The target is an XRE family transcriptional regulator from an unclassified Bdellovibrio, possibly a single domain of it.

Target sequence: MSSEITTYSDYRDFLQFKYKAAKEKKASFSLQHCANHLKVSKTFVKLVFDKKRNFTFPTLPLVWTLFKLTPTEQMQLTFLFCYTNAENEILRSHFRAVLSELETGKITPPLYATETEVND

Starting binder sequence: MSKKLDKEFDKYMKNGLKEVLKAYEKVEKEAKKGKSKKKIKKLLKKVAKKLAKIVKKYKKYRELAEKADQ

Co-folded model of the target and the binder:
Amino acid sequence: MSSEITTYSDYRDFLQFKYKAAKEKKASFSLQHCANHLKVSKTFVKLVFDKKRNFTFPTLPLVWTLFKLTPTEQMQLTFLFCYTNAENEILRSHFRAVLSELETGKITPPLYATETEVND
Amino acid sequence: MSKKLDKEFDKYMKNGLKEVLKAYEKVEKEAKKGKSKKKIKKLLKKVAKKLAKIVKKYKKYRELAEKADQ
Repeated sequence: MSSEITTYSDYRDFLQFKYKAAKEKKASFSLQHCANHLKVSKTFVKLVFDKKRNFTFPTLPLVWTLFKLTPTEQMQLTFLFCYTNAENEILRSHFRAVLSELETGKITPPLYATETEVND
Repeated sequence: MSKKLDKEFDKYMKNGLKEVLKAYEKVEKEAKKGKSKKKIKKLLKKVAKKLAKIVKKYKKYRELAEKADQ
């Protein structure tokens, strides 16, 4: 069981960090501002931050621009989201392998080669 | 590190990741429909090939940036 997922095992913890940082820099950065940019309700944003809901796939690129994420942060957020959103075990194993490969920073074979029985 | 190289990398990564994300959404929808394990693995293999190109470029960019700092 890889321990690397547990540092930011949930993309919503990463989003909470980015939200706090953005609000400290500019007080007008609010849940309503996020809702307007993401094209969702303010209530839905709060539910996502409270880990009671997930954003959808179409919303995620808007999250990248909302927080002006670097390419590294975009990769990390995207696959943390995919991992959290996946209910199918084949998909979860795939996304866990992608996250592991991103962390190593090494040039490796195609990621689909990690779909084998490396679980937990 | 060149600002031009950073902008080209940022554009490549954003466009590529958006395309891959759309592909993963389709696979997730198929999984929710209850498609077979074999079908899901086949779809993932196609997406993983696209992702591998993006990750390879990302890692090469990181190597070049680190060399430029030396």

All structures and binding effects described here were computed rather than measured.

## Step 1: Positions 24 and 37

Substituting Tyr24Asp and Lys37Arg in the starting binder gave a large predicted loss. Tyr24, on the first helix, had packed against the target's Phe79, His94 and Phe95 and hydrogen-bonded to His94, while Lys37, on the second, lay against target Ile90. The variant could not be placed reliably. A short, charged aspartate probably suited that aromatic patch poorly.

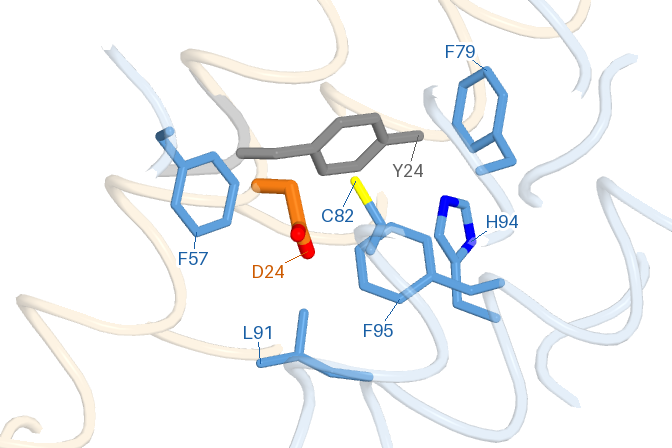
Tyr24Asp overlaid on the earlier pose near Phe79, His94 and Phe95, with the old side chain gray, the new one orange and target residues blue. Each close-up shows one of several predicted models, with close polar atoms joined by dashes; the text goes by what most predictions agree on, which may be fewer bonds.

## Step 2: Positions 25 and 59

Glu25Asp with Lys59Gln was predicted to be harmful. The shorter Asp25 still reached the target's Phe57, but the binder's Glu28 no longer did, and Gln59 gave up the lysine's packing on target Ile107. Either lost contact could have contributed.

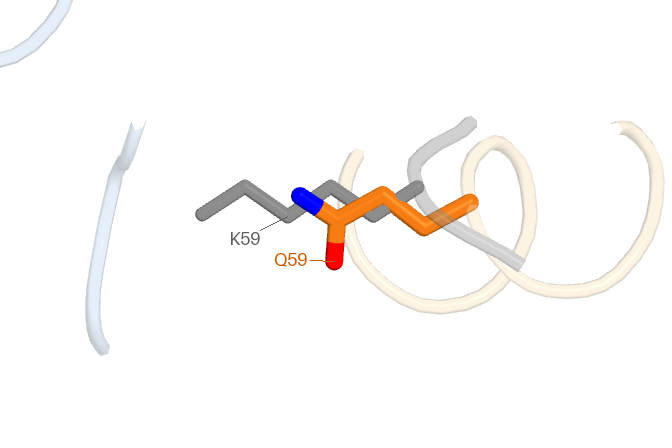
Lys59Gln, with the old binder overlaid on the new pose and no target residue near enough to draw.

## Step 3: Positions 25 and 44

A large predicted loss followed Glu25Arg and Leu44Gln. The first reversed a charge beside the target's Phe57; the second put a polar amide where leucine had met target Ile90, Leu91 and His94. With no dependable pose, their effects could not be separated.

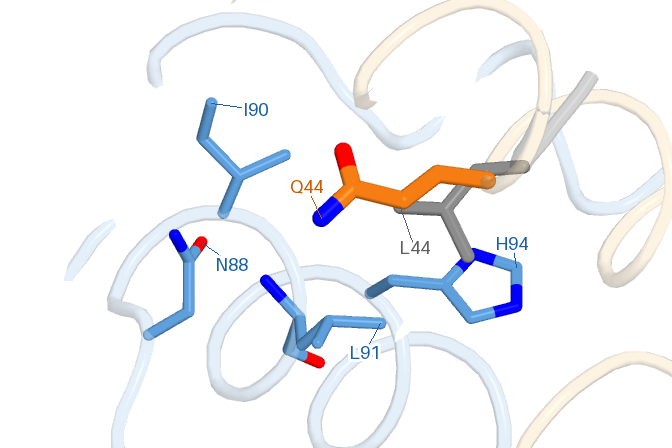
Leu44Gln overlaid on the earlier pose beside target Asn88, Ile90, Leu91 and His94.

## Step 4: Positions 10 and 44

Asp10Ala and Leu44Ala together were predicted to be very harmful. They trimmed side chains at distant parts of the interface, one against the target's Pro71 and the other against Ile90, Leu91 and His94. The binder's placement became uncertain, leaving open which truncation mattered.

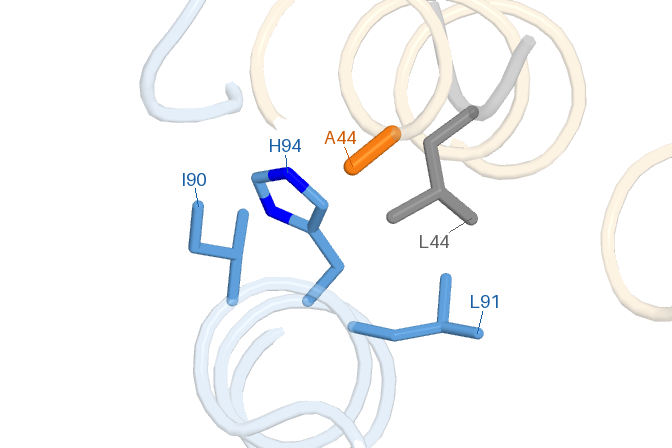
Leu44Ala with target Ile90, Leu91 and His94.

## Step 5: Positions 25 and 44

Pairing Glu25Leu with Leu44Ser produced a large predicted loss. Leucine might seem a natural partner for the target's Phe57, but it arrived with a small polar serine facing target Ile90 and Leu91, which may have been costly. No convincing complex emerged.

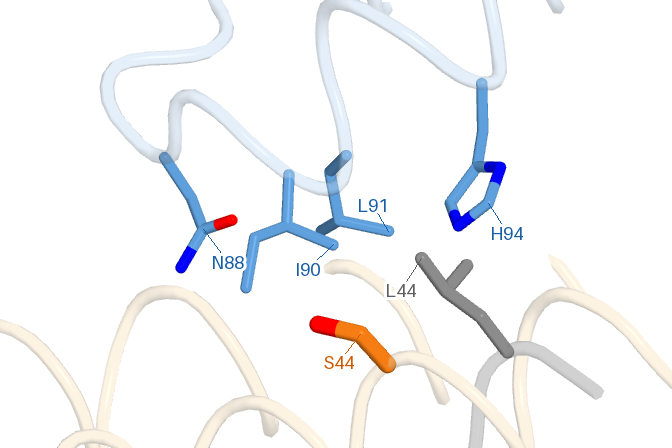
Leu44Ser with target Asn88, Ile90, Leu91 and His94.

## Step 6: Positions 14, 17 and 59

Lys14Glu, Leu17Phe and Lys59Leu were predicted to be strongly harmful. Glu14 stayed on the target's Trp64 and Leu59 on Ile107. Phe17 kept the leucine's contacts with target Trp64, Gln74, Met75 and Thr78 and added Phe79, while binder Tyr58 gained target Met75. These contacts did not explain the loss; touching more of the target was not enough.

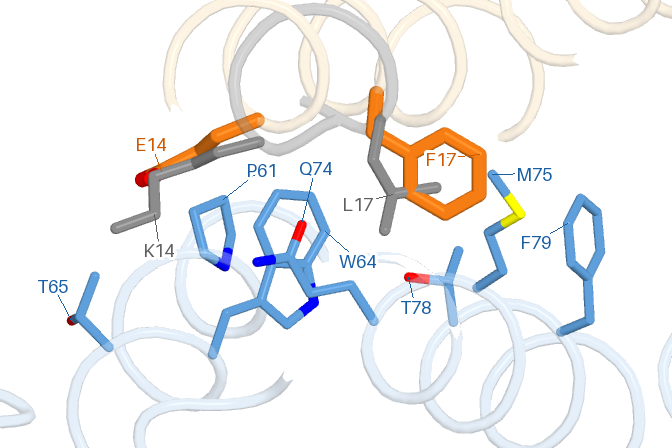
Leu17Phe and Lys14Glu with target residues including Trp64, Gln74, Met75, Thr78 and Phe79.

## Step 7: Positions 32 and 44

Lys32Arg with Leu44Ala brought a predicted gain and replaced the starting binder as the best design so far. Lys32 had made no stable contact, whereas Arg32 formed a salt bridge with the target's loop residue Glu87. Ala44 only grazed target Ile90, Leu91 and His94.

The pose also shifted. Binder Tyr24 left target Phe79 and His94, hydrogen bond included, and met Cys82; binder Val20 and Leu21 gained target Phe95 and Thr78, respectively. Since Leu44Ala had accompanied a large predicted loss in step 4, its effect seemed to depend on context. Here the smaller side chain may have let the binder settle differently, supported by the new salt bridge.

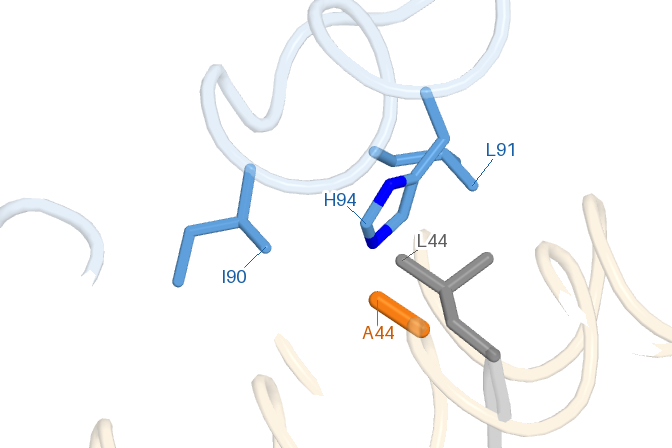
Leu44Ala with target Ile90, Leu91 and His94.

## Step 8: Positions 13, 17 and 59

Made on the step 7 design, Met13Ala, Leu17Phe and Lys59Met caused a large predicted loss. Met13 had covered the target's Pro71 and Met75, Leu17 had sat between Trp64 and Thr78, and Lys59 had by now formed a salt bridge with target Glu101. Removing hydrophobic surface, adding bulk or neutralizing that charge could each explain the unresolved pose.

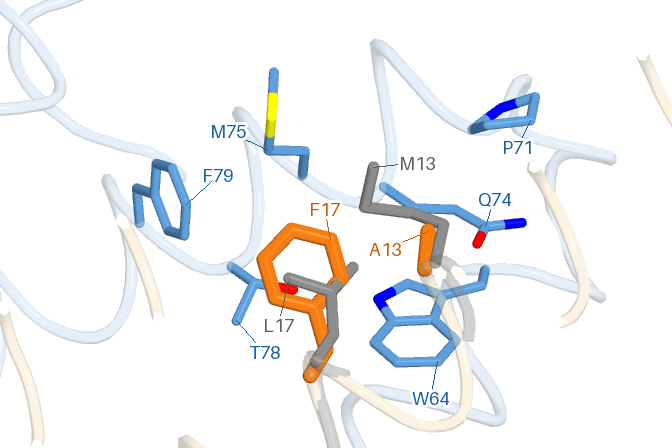
Leu17Phe and Met13Ala overlaid on the earlier pose near target Trp64, Pro71, Met75 and Thr78.

## Step 9: Positions 32 and 59

The combination of Arg32Leu and Lys59Glu was predicted to be very harmful. It removed the positive charges that had paired with the target's Glu87 and Glu101, and put an acid where it might repel Glu101. The lack of a reliable pose was consistent with those salt bridges helping to orient the binder.

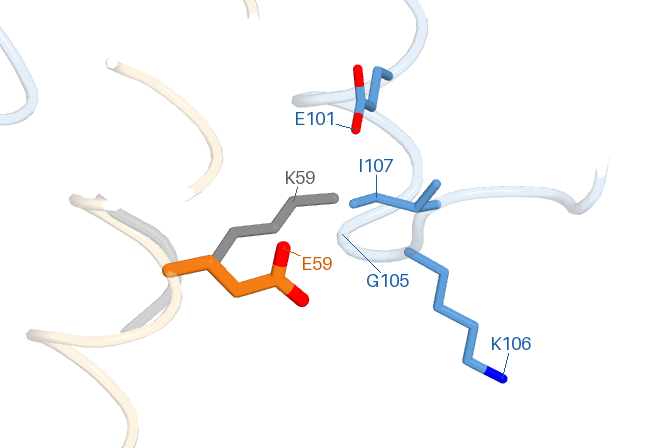
Lys59Glu overlaid on the earlier pose beside target Glu101, Gly105, Lys106 and Ile107.

## Step 10: Positions 25 and 54

With Glu25Phe and Ile54Pro came a large predicted loss. Glu25 had rested on the target's Phe57 and Ile54 on Met75. Proline lacks the backbone hydrogen that a helix needs, so distortion of the second helix was a plausible reason why no clear binding mode remained.

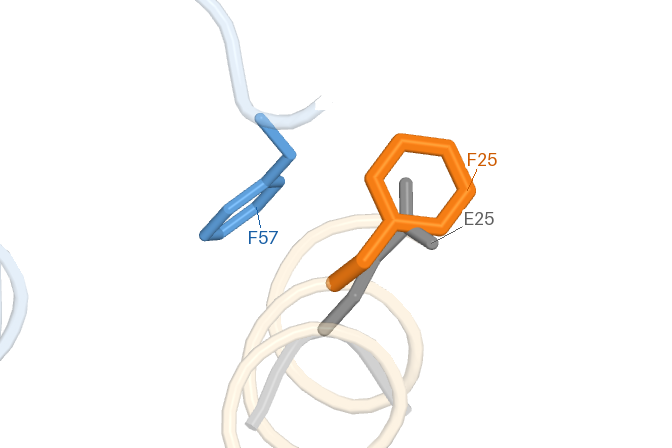
Glu25Phe beside target Phe57.

## Step 11: Positions 41 and 45

Lys41Phe and Lys45Leu were predicted to do substantial harm. Lys41 had only brushed the target's Ile90 and acidic tail, and Lys45 had scarcely reached target His94. Such faint contacts did not account for the uncertain pose, though hydrophobic side chains may have suited this edge poorly.

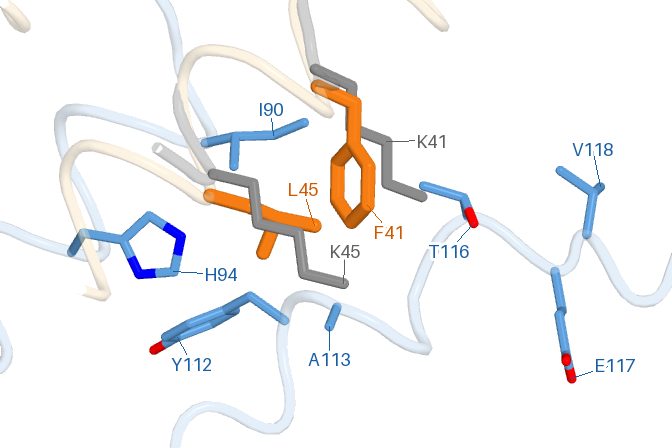
Lys41Phe and Lys45Leu with target residues including Ile90, His94, Glu117 and Val118.

## Step 12: Positions 25 and 37

Glu25Asn plus Lys37Arg led to a large predicted loss. Glu25 had packed on the target's Phe57, and Lys37 had made only glancing contact with target Asp120. These modest chemical changes left no trustworthy pose, for no evident reason. Lys37Arg had also appeared in step 1, so that loss could not be assigned to Asp24 alone.

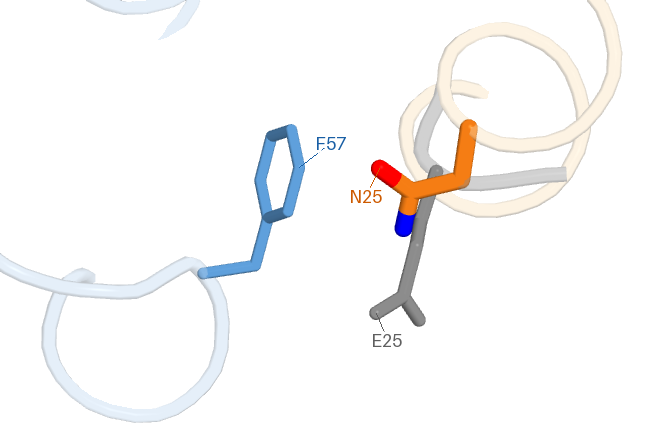
Glu25Asn beside target Phe57.

## Step 13: Positions 41 and 58

Lys41Tyr and Tyr58His were predicted to be highly harmful. Position 41 again traded a flexible cation for a ring near the target's acidic tail. Tyr58 had packed on target Thr72, Met75 and Leu102, which a smaller, more polar histidine might cover less well. The complex was too uncertain to distinguish these explanations.

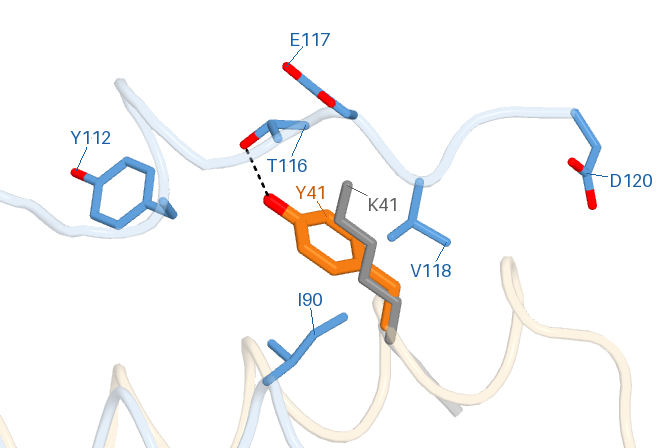
Lys41Tyr with target residues including Ile90, Glu117, Val118 and Asp120.

## Step 14: Positions 18, 32 and 37

Lys18Gly, Arg32Lys and Lys37Ala amounted to a large predicted loss. Glycine removed the side chain lying across the target's Pro61 and Trp64 and may have loosened the first helix. Position 32 reverted to a residue that had not engaged target Glu87 at the start, while Lys37 had little contact to lose. The variant found no definite placement.

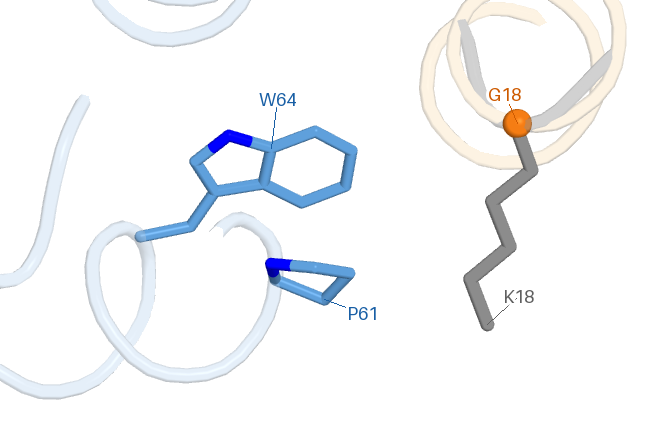
Lys18Gly with target Pro61 and Trp64.

## Step 15: Positions 10, 58 and 59

The predicted loss from Asp10Leu, Tyr58Ile and Lys59Asp was large. All lay at one end of the interface: Asp10 on the target's Pro71, Tyr58 on Thr72, Met75 and Leu102, and Lys59 paired with Glu101. Losing the ring and reversing the neighboring charge were both plausible causes of the poorly defined pose.

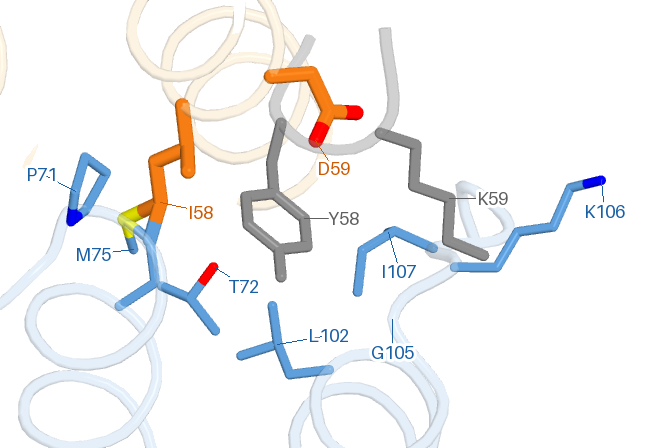
Tyr58Ile and Lys59Asp with target residues including Thr72, Met75, Leu102 and Ile107.

## Step 16: Positions 17 and 45

Leu17Ile with Lys45Glu was predicted to be harmful. Ile17 retained the leucine's target partners, and Glu45 remained just at the edge of target His94. Binder Tyr24, Ala44 and Ile54 gained target Phe57, Ile90 and Phe79, respectively, but binder Lys14 lost Trp64. Isoleucine's branching near the backbone may have fitted less well, although the contacts gave no clear explanation.

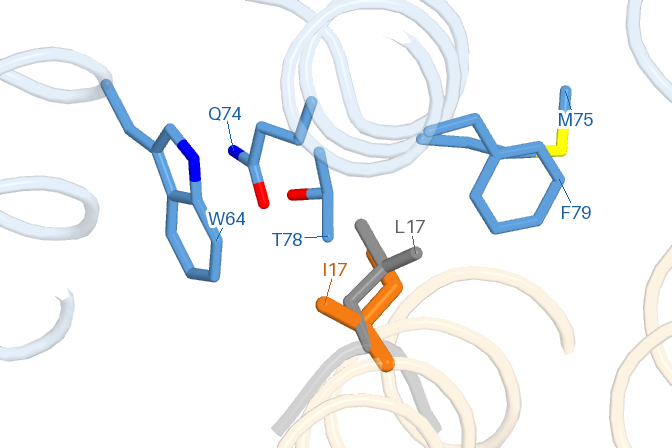
Leu17Ile with target Trp64, Gln74, Met75, Thr78 and Phe79.

## Step 17: Positions 24 and 52

Tyr24His and Ala52Arg were predicted to be helpful, and both were carried forward in the best design so far. His24 lost the tyrosine's hydrogen bonds to the backbone of target Asn85 and Ala86, but kept its packing on Cys82, Ala86, Leu91 and Phe95 and added Phe57. Where Ala52 had made no lasting contact, Arg52 lay on target Val98 and formed a salt bridge with Glu101.

Binder Leu17 and Ile54 also reached target Phe79, and Leu21 reached Phe81, while Glu28 lost target Leu91. A compact ring and an added charge pair could both have contributed.

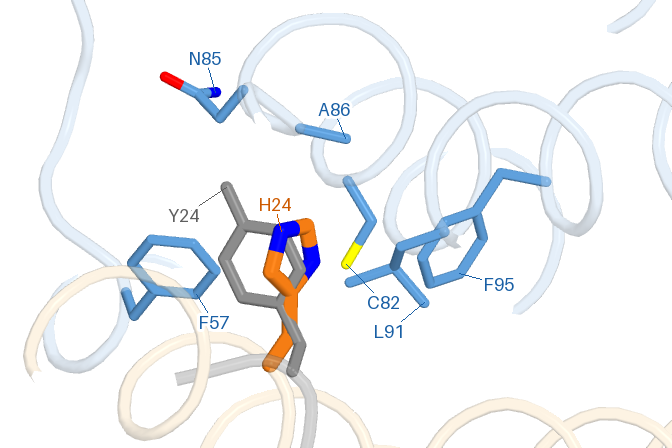
Tyr24His with target Phe57, Cys82, Asn85, Ala86, Leu91 and Phe95.

## Step 18: Positions 17 and 21

On the step 17 design, Leu17Asn and Leu21Asn gave a large predicted loss. Between them, these leucines had covered a broad, mostly hydrophobic target surface including Phe57, Leu60, Trp64, Met75, Thr78, Phe79 and Phe81. Burying polar amides there would probably cost hydration without providing good hydrogen-bond partners, and no credible pose survived.

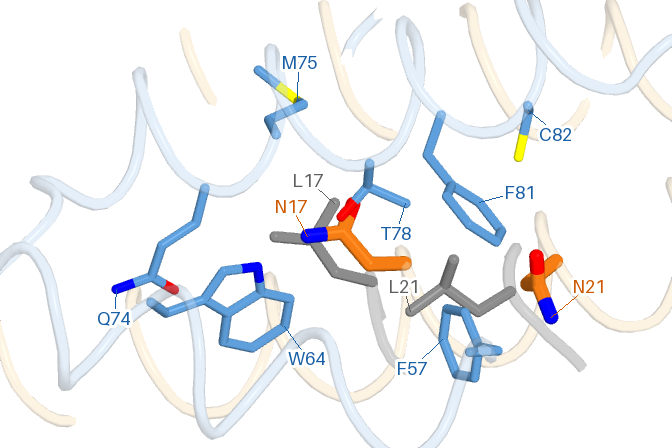
Leu17Asn and Leu21Asn with target residues including Phe57, Trp64, Met75, Thr78 and Phe81.

## Step 19: Positions 45, 48 and 51

Lys45Asp, Ala48Gly and Leu51Ala yielded a predicted gain and were kept. Asp45 hydrogen-bonded to the target's His94, which Lys45 had not steadily contacted. Gly48 made lighter contact with His94 than alanine had, and Ala51 retained target Phe79 while giving up His94, Phe95 and Val98.

Binder Arg52 also hydrogen-bonded to His94, and binder Glu28 and Ala44 gained target Leu91 and Ile90, respectively. Smaller side chains may have made room for these polar interactions, though no substitution was tested alone.

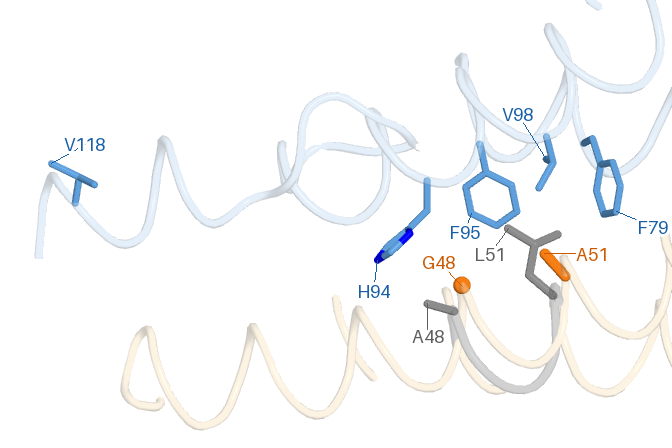
Leu51Ala and Ala48Gly with target Phe79, His94, Phe95, Val98 and Val118.

## What the predictions favor

The step 19 design was the best overall, with a confidently modelled interface and a large predicted gain over the start. It carried Tyr24His, Lys32Arg, Leu44Ala, Lys45Asp, Ala48Gly, Leu51Ala and Ala52Arg.

Final binder sequence: MSKKLDKEFDKYMKNGLKEVLKAHEKVEKEARKGKSKKKIKKLADKVGKKARKIVKKYKKYRELAEKADQ

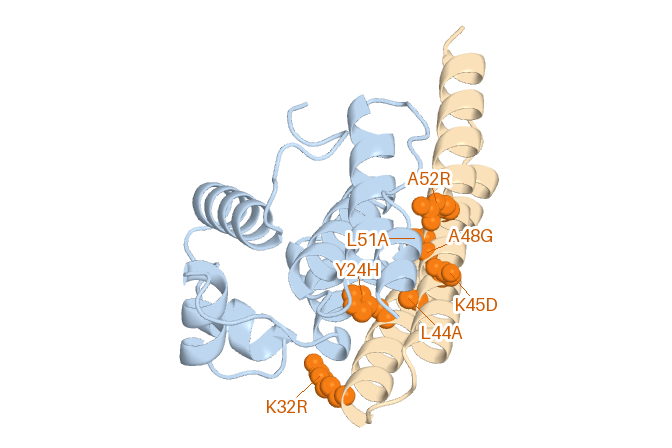
The whole final complex, with the target pale blue, the binder pale orange and side chains that differ from the start as orange spheres.

Because substitutions always came in groups, preferences at single positions remained inferences. On the binder's first helix, the predictions favored hydrophobic Met13, Leu17 and Leu21 against the target surface around Phe57, Trp64, Met75 and Thr78. Lys14 and Lys18 flanked target Trp64, and a ring at position 24, finally histidine, met target Phe57, Cys82, Leu91 and Phe95. Every variant that replaced binder Leu17 or Glu25 was a predicted loss.

On the second helix, they favored small residues at 44, 48 and 51, facing the target helix that carries Ile90 and His94, with larger Ile54, Val55 and Tyr58 covering target Met75, Phe79 and Leu102. Polar contacts completed the interface: binder Arg32 paired with target Glu87, binder Lys59 with target Glu101, and binder Asp45 and Arg52 hydrogen-bonded to target His94.

The predictions argued against polar replacements for the central leucines, proline within a helix, aromatic residues at binder position 41, and removing or reversing the positive charges opposite the target's Glu87 and Glu101.